# A nanobody against a Phyllobacterium phasin domain-containing protein

The starting design is a nanobody that lays its three binding loops, CDR1, CDR2 and CDR3, across the helices of a phasin domain-containing protein from Phyllobacterium. All structures and outcomes here are computed predictions, untested by experiment.

Target sequence: MAIDWITTLQEQADFATQIAEDVNQTLDLPDLTPGQASRLYRTVEQGAQTFDRIIDEMEQHDLDVSLTAAAETIADVWTNLSVATANKVRVLQGLAPIEFPRSKDEA

Starting nanobody: QVQLVESGGGMVQPGGSLRLSCAASGFILRRYGNSWVRRAPGKGPEWVSTIRSGFGRTSYADSVKGRFTISRDNAKNTLYLQMNSLKPEDTALYYCTAYVGGSDLVRLRPFRYWGQGTQVTVSS

Here is the predicted structure of the unmutated complex.
Amino acid sequence: MAIDWITTLQEQADFATQIAEDVNQTLDLPDLTPGQASRLYRTVEQGAQTFDRIIDEMEQHDLDVSLTAAAETIADVWTNLSVATANKVRVLQGLAPIEFPRSKDEA
Amino acid sequence: QVQLVESGGGMVQPGGSLRLSCAASGFILRRYGNSWVRRAPGKGPEWVSTIRSGFGRTSYADSVKGRFTISRDNAKNTLYLQMNSLKPEDTALYYCTAYVGGSDLVRLRPFRYWGQGTQVTVSS
Repeated sequence: MAIDWITTLQEQADFATQIAEDVNQTLDLPDLTPGQASRLYRTVEQGAQTFDRIIDEMEQHDLDVSLTAAAETIADVWTNLSVATANKVRVLQGLAPIEFPRSKDEA
Repeated sequence: QVQLVESGGGMVQPGGSLRLSCAASGFILRRYGNSWVRRAPGKGPEWVSTIRSGFGRTSYADSVKGRFTISRDNAKNTLYLQMNSLKPEDTALYYCTAYVGGSDLVRLRPFRYWGQGTQVTVSS
């Protein structure tokens, strides 16, 4: 069967957006527990892993740049969600978030 | 635990070649943009090359274009920089980085994670 990449990416963009809204609201909760944050992280990771498989499938085809650019945008959303939720879990466990070292001039 | 470890640096004569490697652990390298950045003695950081998240579109600084090739092996979670036709001005500490452009959707600011660097010295 031929894959309808436009529909597939539209559905994935909608899903990623809905998950991002849920993540955003959940991470703002004042009484969020480490367990709740960990469950949220695992949910995000399931979505990210699903999209990793879609990227792998797209790499097997010579797709138009508009499709691959759209897919990269969705992938960036999943990466940002994974980082945001992982950092929340780390902070609630008393660990430092994953962050860039600042310039030595700014230390 | 998140880690980037560069290797493959060393001393080489002008015109020589080196291949740098950067092994990532604790995260999936392809999900991020990956860059090589270098710091020459007495100078600030200079961007060398980038391979984008996902499909791996590449870009290069003009000073290295045609001589350096960035690549990523997703199965090994490793970034590479093939450096050919090396010049004395390529002498620097070379850093592997992974970056995220940020997202207003989750109020995440852009960030870049750095390895410890590997020294490349090009001299007669």

Residues are numbered sequentially along each chain, without an antibody numbering scheme.

In CDR1, Arg30 forms salt bridges with target Asp56 and Glu59, and Arg31 with target Glu45 and Asp52. In CDR2, Arg52 pairs with target Glu72, while Phe55 lies in a patch around target Ile55, Met58 and Ala71. CDR3 covers target Asn80 and Val83, reaching target Asp28 through Arg107 and the target's loop residue Phe100 through Phe111 and Tyr113.

Each design is made by editing the best nanobody so far, called the incumbent.

## CDR3 and CDR2 along the helices

The first design changes Val100 to Leu and Phe111 to Ile. Val100 only grazes target Thr79, Asn80 and Phe100, while Phe111 rests on target Val83 and Phe100. Relative to the incumbent, this pair is predicted to bind far better, and both edits are carried forward. Leu100 packs against target Thr79, Asn80 and Val83, and Ile111 keeps target Phe100. The longer leucine plausibly fills space that valine leaves open, although either edit could supply the gain.

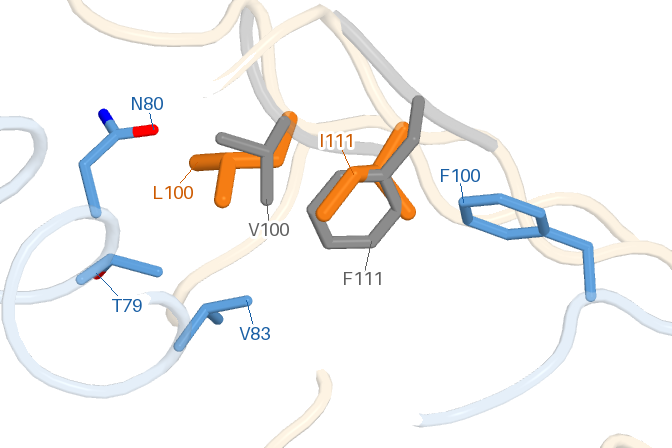
Val100 to Leu and Phe111 to Ile beside target Thr79, Asn80, Val83 and Phe100, with old side chains gray, new ones orange and target residues blue. These views use one predicted model apiece and draw its polar contacts as dashes; the text goes by what most predictions agree on, which may be fewer bonds.

Next come Ser53 to Lys and Val106 to His. Ser53 brushes target Glu72 and Asp76, and Val106 sits on target Asn80 and Ala84. Judged against the incumbent, the edits confer greatly diminished predicted binding. No reliable pose emerges, so the cause is uncertain, but a polar ring may be a poor substitute for valine's hydrocarbon surface.

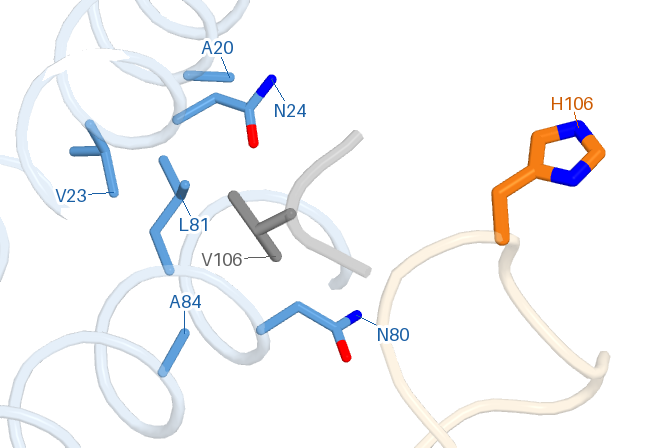
Val106 to His, overlaid on the earlier pose, near target Asn80, Leu81 and Ala84.

Another design changes Phe55 to Leu and Gly102 to Leu. The Phe55 ring contacts target Ile55, Met58, Glu59, Thr68, Ala71 and Glu72, and Gly102 makes a backbone hydrogen bond with target Asn80. When these edits enter the incumbent, modelled binding is severely weakened. The nanobody cannot be placed with confidence. Leucine may cover the ring's broad patch poorly, or crowd the loop where glycine was.

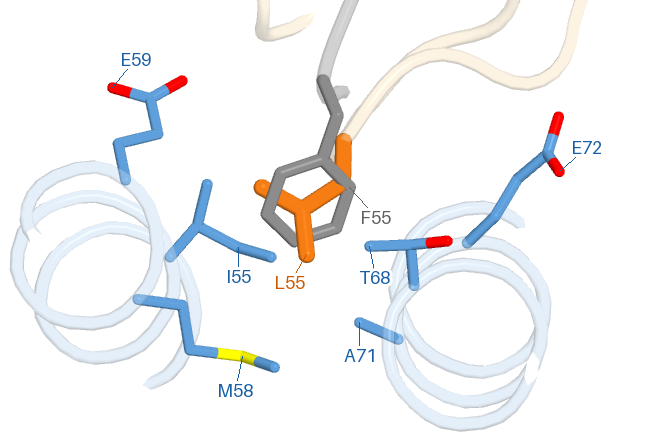
Phe55 to Leu among target Ile55, Met58, Glu59 and Ala71.

Leu100 to Ala is paired with Tyr113 to Trp. Leu100 lies against target Thr79, Asn80 and Val83, and Tyr113 against target Ile98, Phe100 and Pro101. With both in place, the target is expected to be engaged far worse than by the incumbent. There is no dependable pose to inspect. Alanine presumably gives up leucine's reach, and the larger indole may also fit the target loop badly.

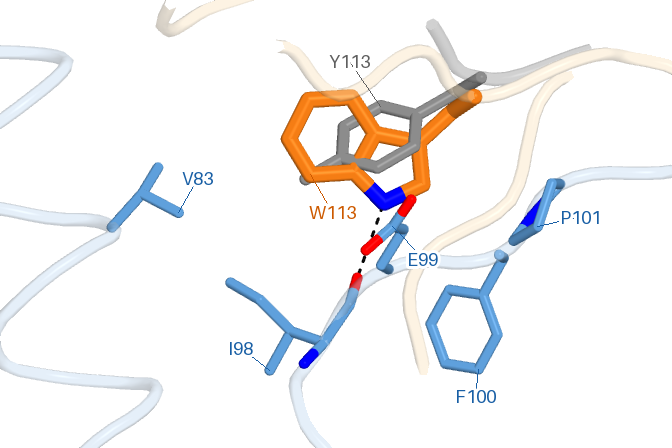
Tyr113 to Trp beside target Ile98, Phe100 and Pro101.

Now consider Gly54 to Ala and Gly101 to Lys. Gly54 skims target Glu59, and Gly101 has no lasting contact. Relative to the incumbent, this design is predicted to bind better, and it becomes the new incumbent. Ala54 meets target Ile55, while Lys101 finds no steady partner. Some contacts lapse, including the Gly102 hydrogen bond and the packing of Leu100 on target Val83. The added methyl may help, as may stiffer loops or extra positive charge near an acidic target.

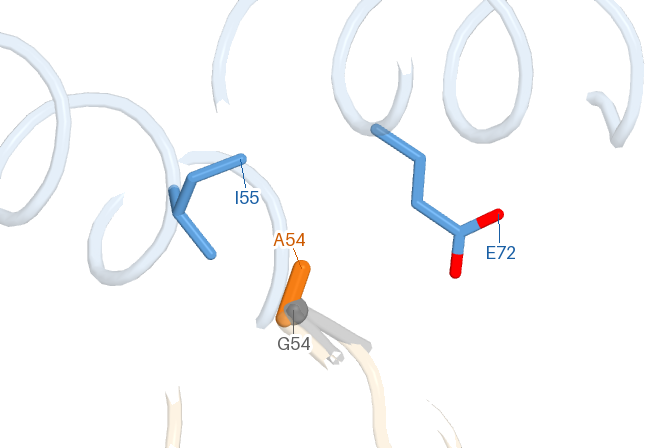
Gly54 to Ala with target Ile55 and Glu72.

## Around target Asp76, Asn80 and Val83

The next edits are Ser53 to Arg and Leu100 to Asn. Ser53 lightly touches target Glu72 and Asp76, and Leu100 covers target Thr79 and Asn80. Judged against the incumbent, they confer much poorer computed binding. Yet Arg53 gains a salt bridge with target Asp76 and hydrogen bonds to target Thr79 and the Ala75 backbone, while Asn100 hydrogen-bonds to target Asn80. Arg30 loses its bridge to target Glu59. The new bonds may not repay the cost of stripping water from polar groups.

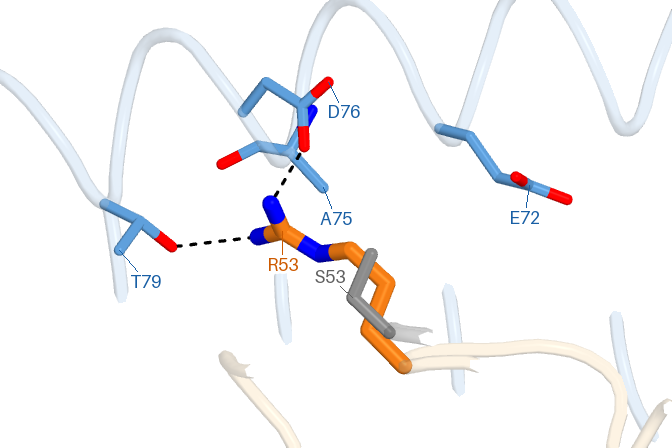
Ser53 to Arg near target Glu72, Ala75, Asp76 and Thr79.

Ser53 to Arg also appears with Val106 to Ala. The serine borders target Glu72 and Asp76, and the valine now rests on target Asn80 and Leu81. When this pair is introduced into the incumbent, predicted binding is greatly weakened. Arg53 makes the same bonds as before, and Ala106 keeps both of valine's partners, but Arg30 leaves target Ile55. Arginine may disturb nearby packing, and alanine offers less surface to bury.

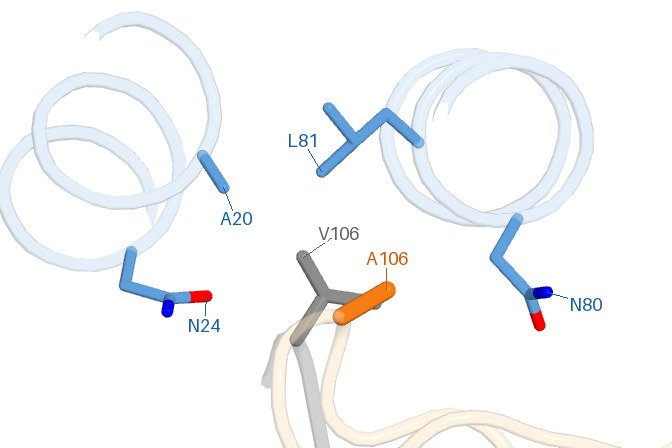
Val106 to Ala beside target Asn80 and Leu81.

Further along CDR3, a design changes Pro110 to Trp and Ile111 to Ala. Pro110 just reaches target Phe100, and Ile111, in this incumbent, sits on target Val83. With these edits in place, the target is predicted to be engaged far worse. Trp110 finds no stable contact, and Ala111 only grazes target Phe100. Lost hydrophobic packing is a likely cause, perhaps compounded by losing proline's restraint on the loop.

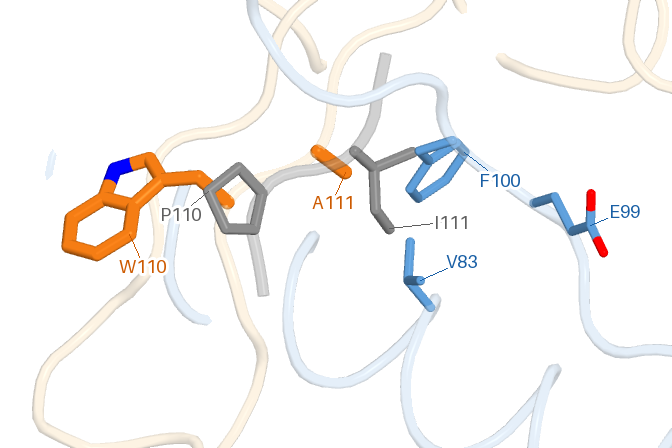
Pro110 to Trp and Ile111 to Ala with target Val83, Glu99 and Phe100.

Ser53 to Asn and Val106 to Leu revisit the serine beside target Glu72 and Asp76 and the valine on target Asn80 and Leu81. Relative to the incumbent, the design is expected to bind about the same, and it is not adopted. Asn53 hydrogen-bonds to target Asp76, and Leu106 extends its packing to target Ala84. Both edits preserve the character of their sites, which may explain the tolerance, though opposing effects could also cancel.

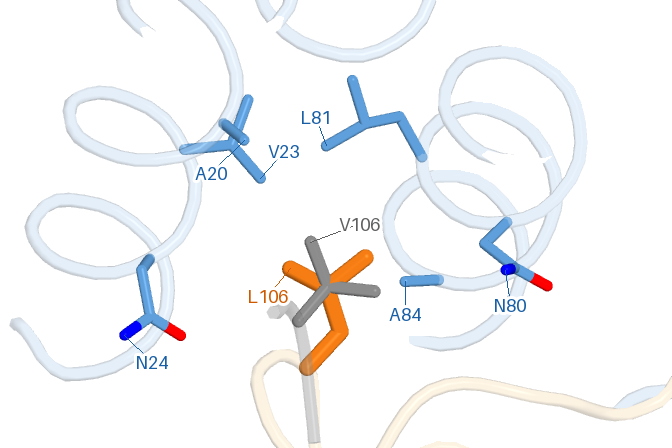
Val106 to Leu near target Asn80, Leu81 and Ala84.

## The charged residues and their neighbours

One design combines Lys101 to Gly with Arg107 to Tyr. Lys101 has no steady partner, whereas Arg107 forms a salt bridge with target Asp28. Judged against the incumbent, the combination confers sharply diminished modelled binding. No trustworthy pose results. Tyrosine cannot replace the ion pair, and removing two positive charges probably lessens attraction to this acidic target.

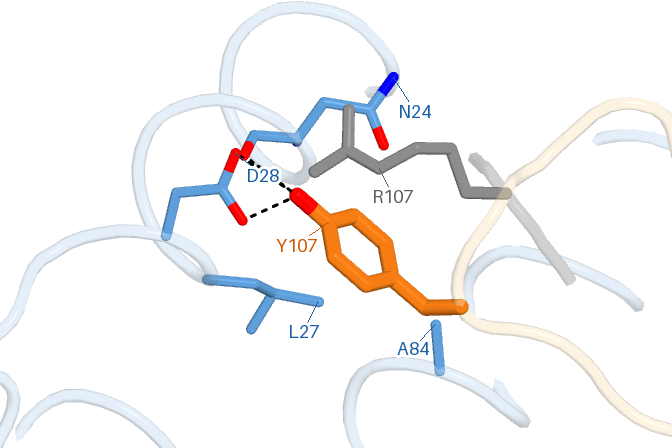
Arg107 to Tyr beside target Asn24, Leu27 and Asp28.

Next are Ile28 to Pro and Arg109 to Pro. Ile28 brushes target Glu45, and Arg109 makes no persistent contact. When the prolines are introduced into the incumbent, computed binding is weakened. Neither holds on to the target, and Arg30 loses target Ile55 and Glu59. Proline restricts the backbone, so these edits may act by shifting neighbouring residues.

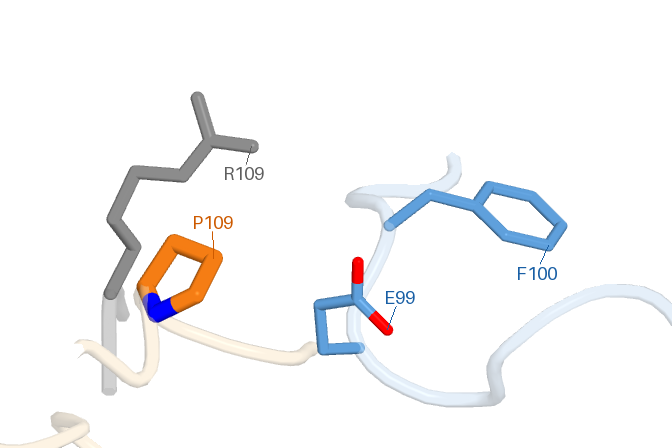
Arg109 to Pro with target Glu99 and Phe100.

Arg30 to Ile comes with Arg112 to Met. Arg30 leans on target Ile55 and pairs with target Asp56 and Glu59, while Arg112 skims target Pro101. With both edits in place, predicted engagement of the target is far poorer than the incumbent's. The pose becomes uncertain. Losing the Arg30 salt bridges is the natural suspect, although the second lost charge may matter too.

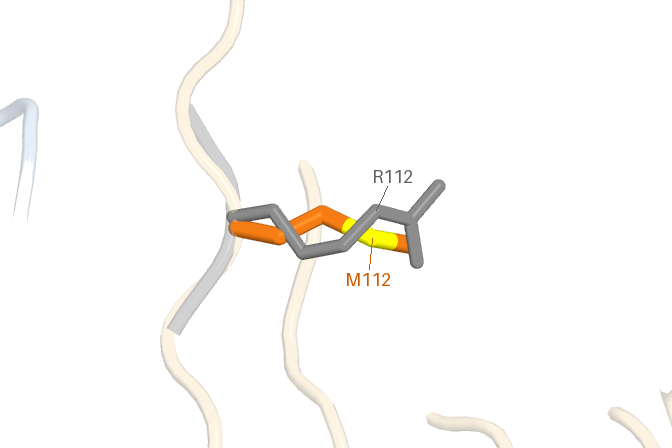
Arg112 to Met, overlaid on the earlier pose, with no target residue near enough to draw.

Within CDR2, a design changes Ser53 to Thr and Arg57 to Lys. Ser53 grazes target Glu72 and Asp76, and Arg57 forms a salt bridge with that same glutamate. Relative to the incumbent, it is predicted to bind worse. Thr53 touches the target much as serine does, but Lys57 loses the bridge. Charge alone may be insufficient here without arginine's reach and broad guanidinium group.

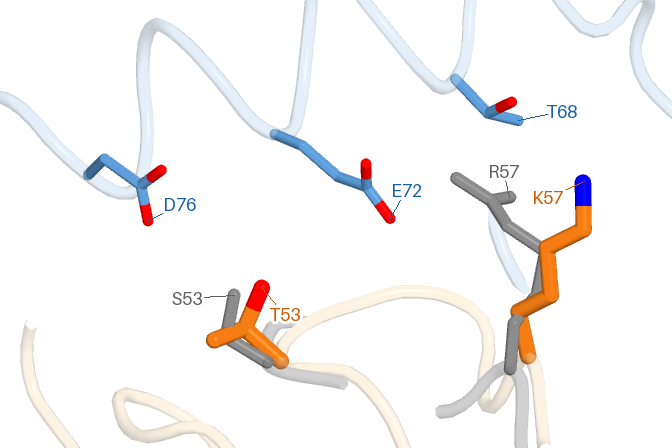
Ser53 to Thr and Arg57 to Lys near target Thr68, Glu72 and Asp76.

## The central helix and its flanks

Ser53 to Arg is now joined by Ser103 to Ile. Ser53 lies at the edge of target Glu72 and Asp76, and Ser103 rests on target Asn80. Judged against the incumbent, the edits confer much weaker predicted binding. Arg53 again bridges to target Asp76, and Ile103 adds target Val77, but Ala54 loses target Ile55. Arg53 has now accompanied a large predicted loss with three different partner edits, suggesting that it suits this site poorly despite its bonds.

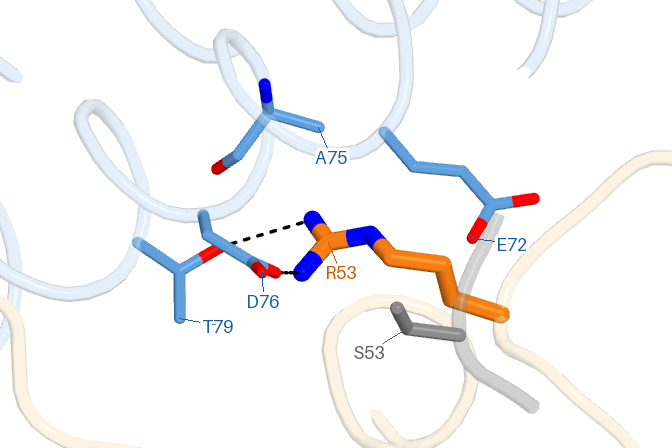
Ser53 to Arg beside target Ala75, Asp76 and Thr79.

Take next Gly102 to Asp and Ser103 to Asn. Both old residues meet target Asn80, the glycine only faintly. When these edits enter the incumbent, binding is expected to weaken. Asp102 has no steady partner, and Asn103 merely brushes target Thr73, Val77 and Asn80. The turn may sit less snugly, and added negative charge is probably unhelpful against an acidic target.

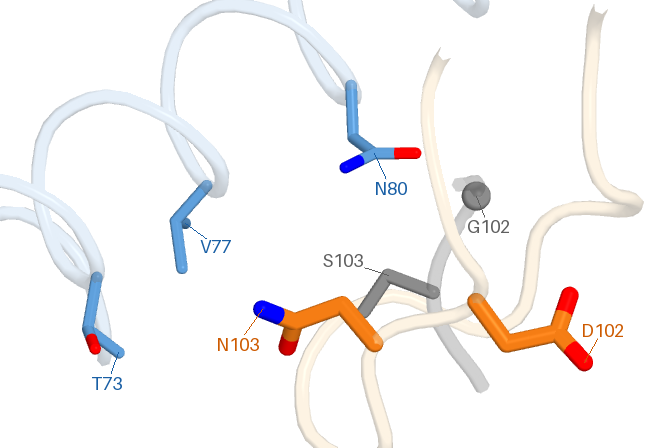
Gly102 to Asp and Ser103 to Asn with target Thr73, Val77 and Asn80.

Another design changes Ile28 to Trp and Arg109 to Phe. Ile28 scarcely reaches target Glu45, and Arg109 has no lasting contact. With the aromatics in place, the target is predicted to be engaged far worse than by the incumbent. Neither ring settles on the target, and Val106 loses target Leu81. The contacts do not explain so large a drop.

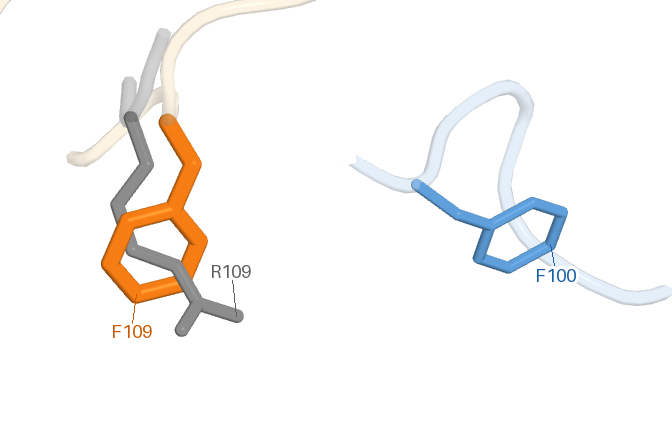
Arg109 to Phe near target Phe100.

Leu100 to Ala is then combined with Lys101 to Gly. Leu100 packs against target Thr79 and Asn80, while Lys101 holds no steady contact. Relative to the incumbent, the pair is computed to bind far worse. Ala100 only skims leucine's partners, and Gly101 gains none. This fits a need for hydrophobic reach at binder position 100, although lost charge or a looser loop could contribute.

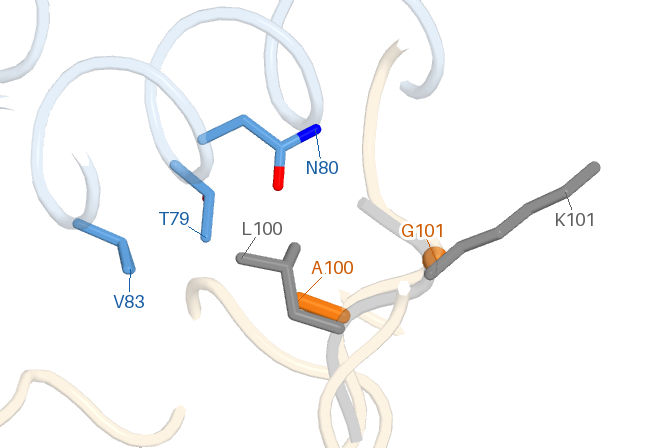
Leu100 to Ala and Lys101 to Gly beside target Thr79, Asn80 and Val83.

Gly102 to Leu accompanies Leu108 to His. Gly102 lightly touches target Asn80, and Leu108 covers target Asn80 and Val83. Judged against the incumbent, these edits confer greatly reduced modelled binding. Leu102 adds no packing, and His108 trades target Val83 for Ala84. Histidine may suit this hydrophobic spot poorly, and the turn may need glycine's flexibility.

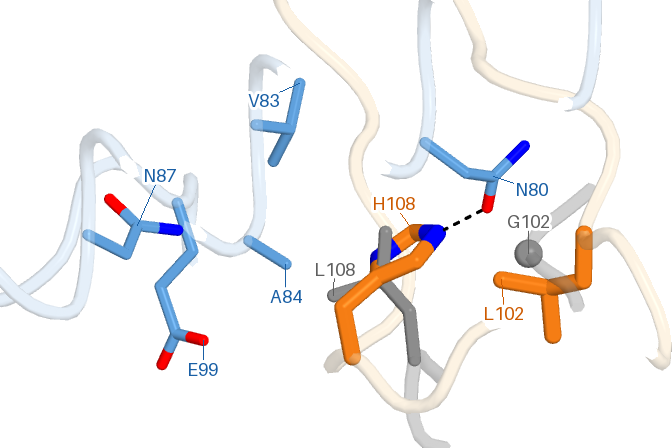
Gly102 to Leu and Leu108 to His with target Asn80, Val83 and Ala84.

Consider Arg31 to Lys with Leu105 to Val. Arg31 bridges target Glu45 and Asp52 and rests on target Thr79. Leu105 contacts target Ala20 and Val77 and makes a backbone hydrogen bond with target Asn24. When both edits are introduced into the incumbent, predicted binding is severely weakened. No reliable placement is found. Each edit keeps its chemical class but shortens the side chain, so reach and shape may matter at either site.

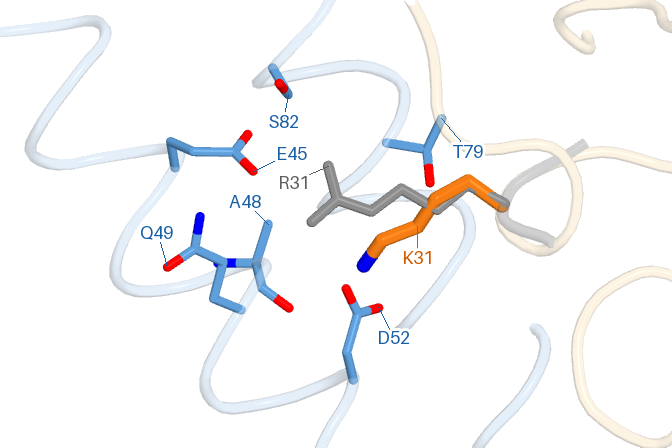
Arg31 to Lys, overlaid on the earlier pose, near target Glu45, Asp52 and Thr79.

## The whole interface

The best design overall carries Gly54 to Ala, Val100 to Leu, Gly101 to Lys and Phe111 to Ile. It is predicted to bind far better than the start, with a confidently modelled interface.

Final nanobody: QVQLVESGGGMVQPGGSLRLSCAASGFILRRYGNSWVRRAPGKGPEWVSTIRSAFGRTSYADSVKGRFTISRDNAKNTLYLQMNSLKPEDTALYYCTAYLKGSDLVRLRPIRYWGQGTQVTVSS

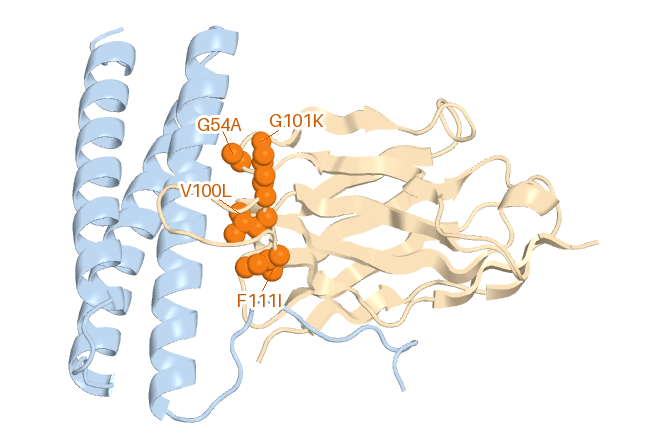
The final complex, with the target pale blue, the binder pale orange and side chains that differ from the start as orange spheres.

Because every design pairs two edits, preferences at single positions remain inferences. Against the target's acidic residues, the predictions favor arginines at binder positions 30, 31, 57 and 107. Binder Arg52 also forms a salt bridge but is never varied. Around target Ile55, they favor the binder's aromatic Phe55 with a small Ala54 beside it.

Over the target helix from Val77 to Val83, the predictions favor substantial aliphatic side chains on the binder: leucine at 100, 105 and 108, valine or leucine at 106, and isoleucine at 111. They also favor keeping Tyr113 against the target loop, serine or asparagine at binder position 53, and the compact Gly102 and Ser103 in CDR3.

The predictions argue against shrinking the aliphatic residues or making them polar, replacing bridging arginines with lysine, and placing a long basic side chain at binder position 53. They also disfavor removing positive charge, even where it has no steady partner on the target.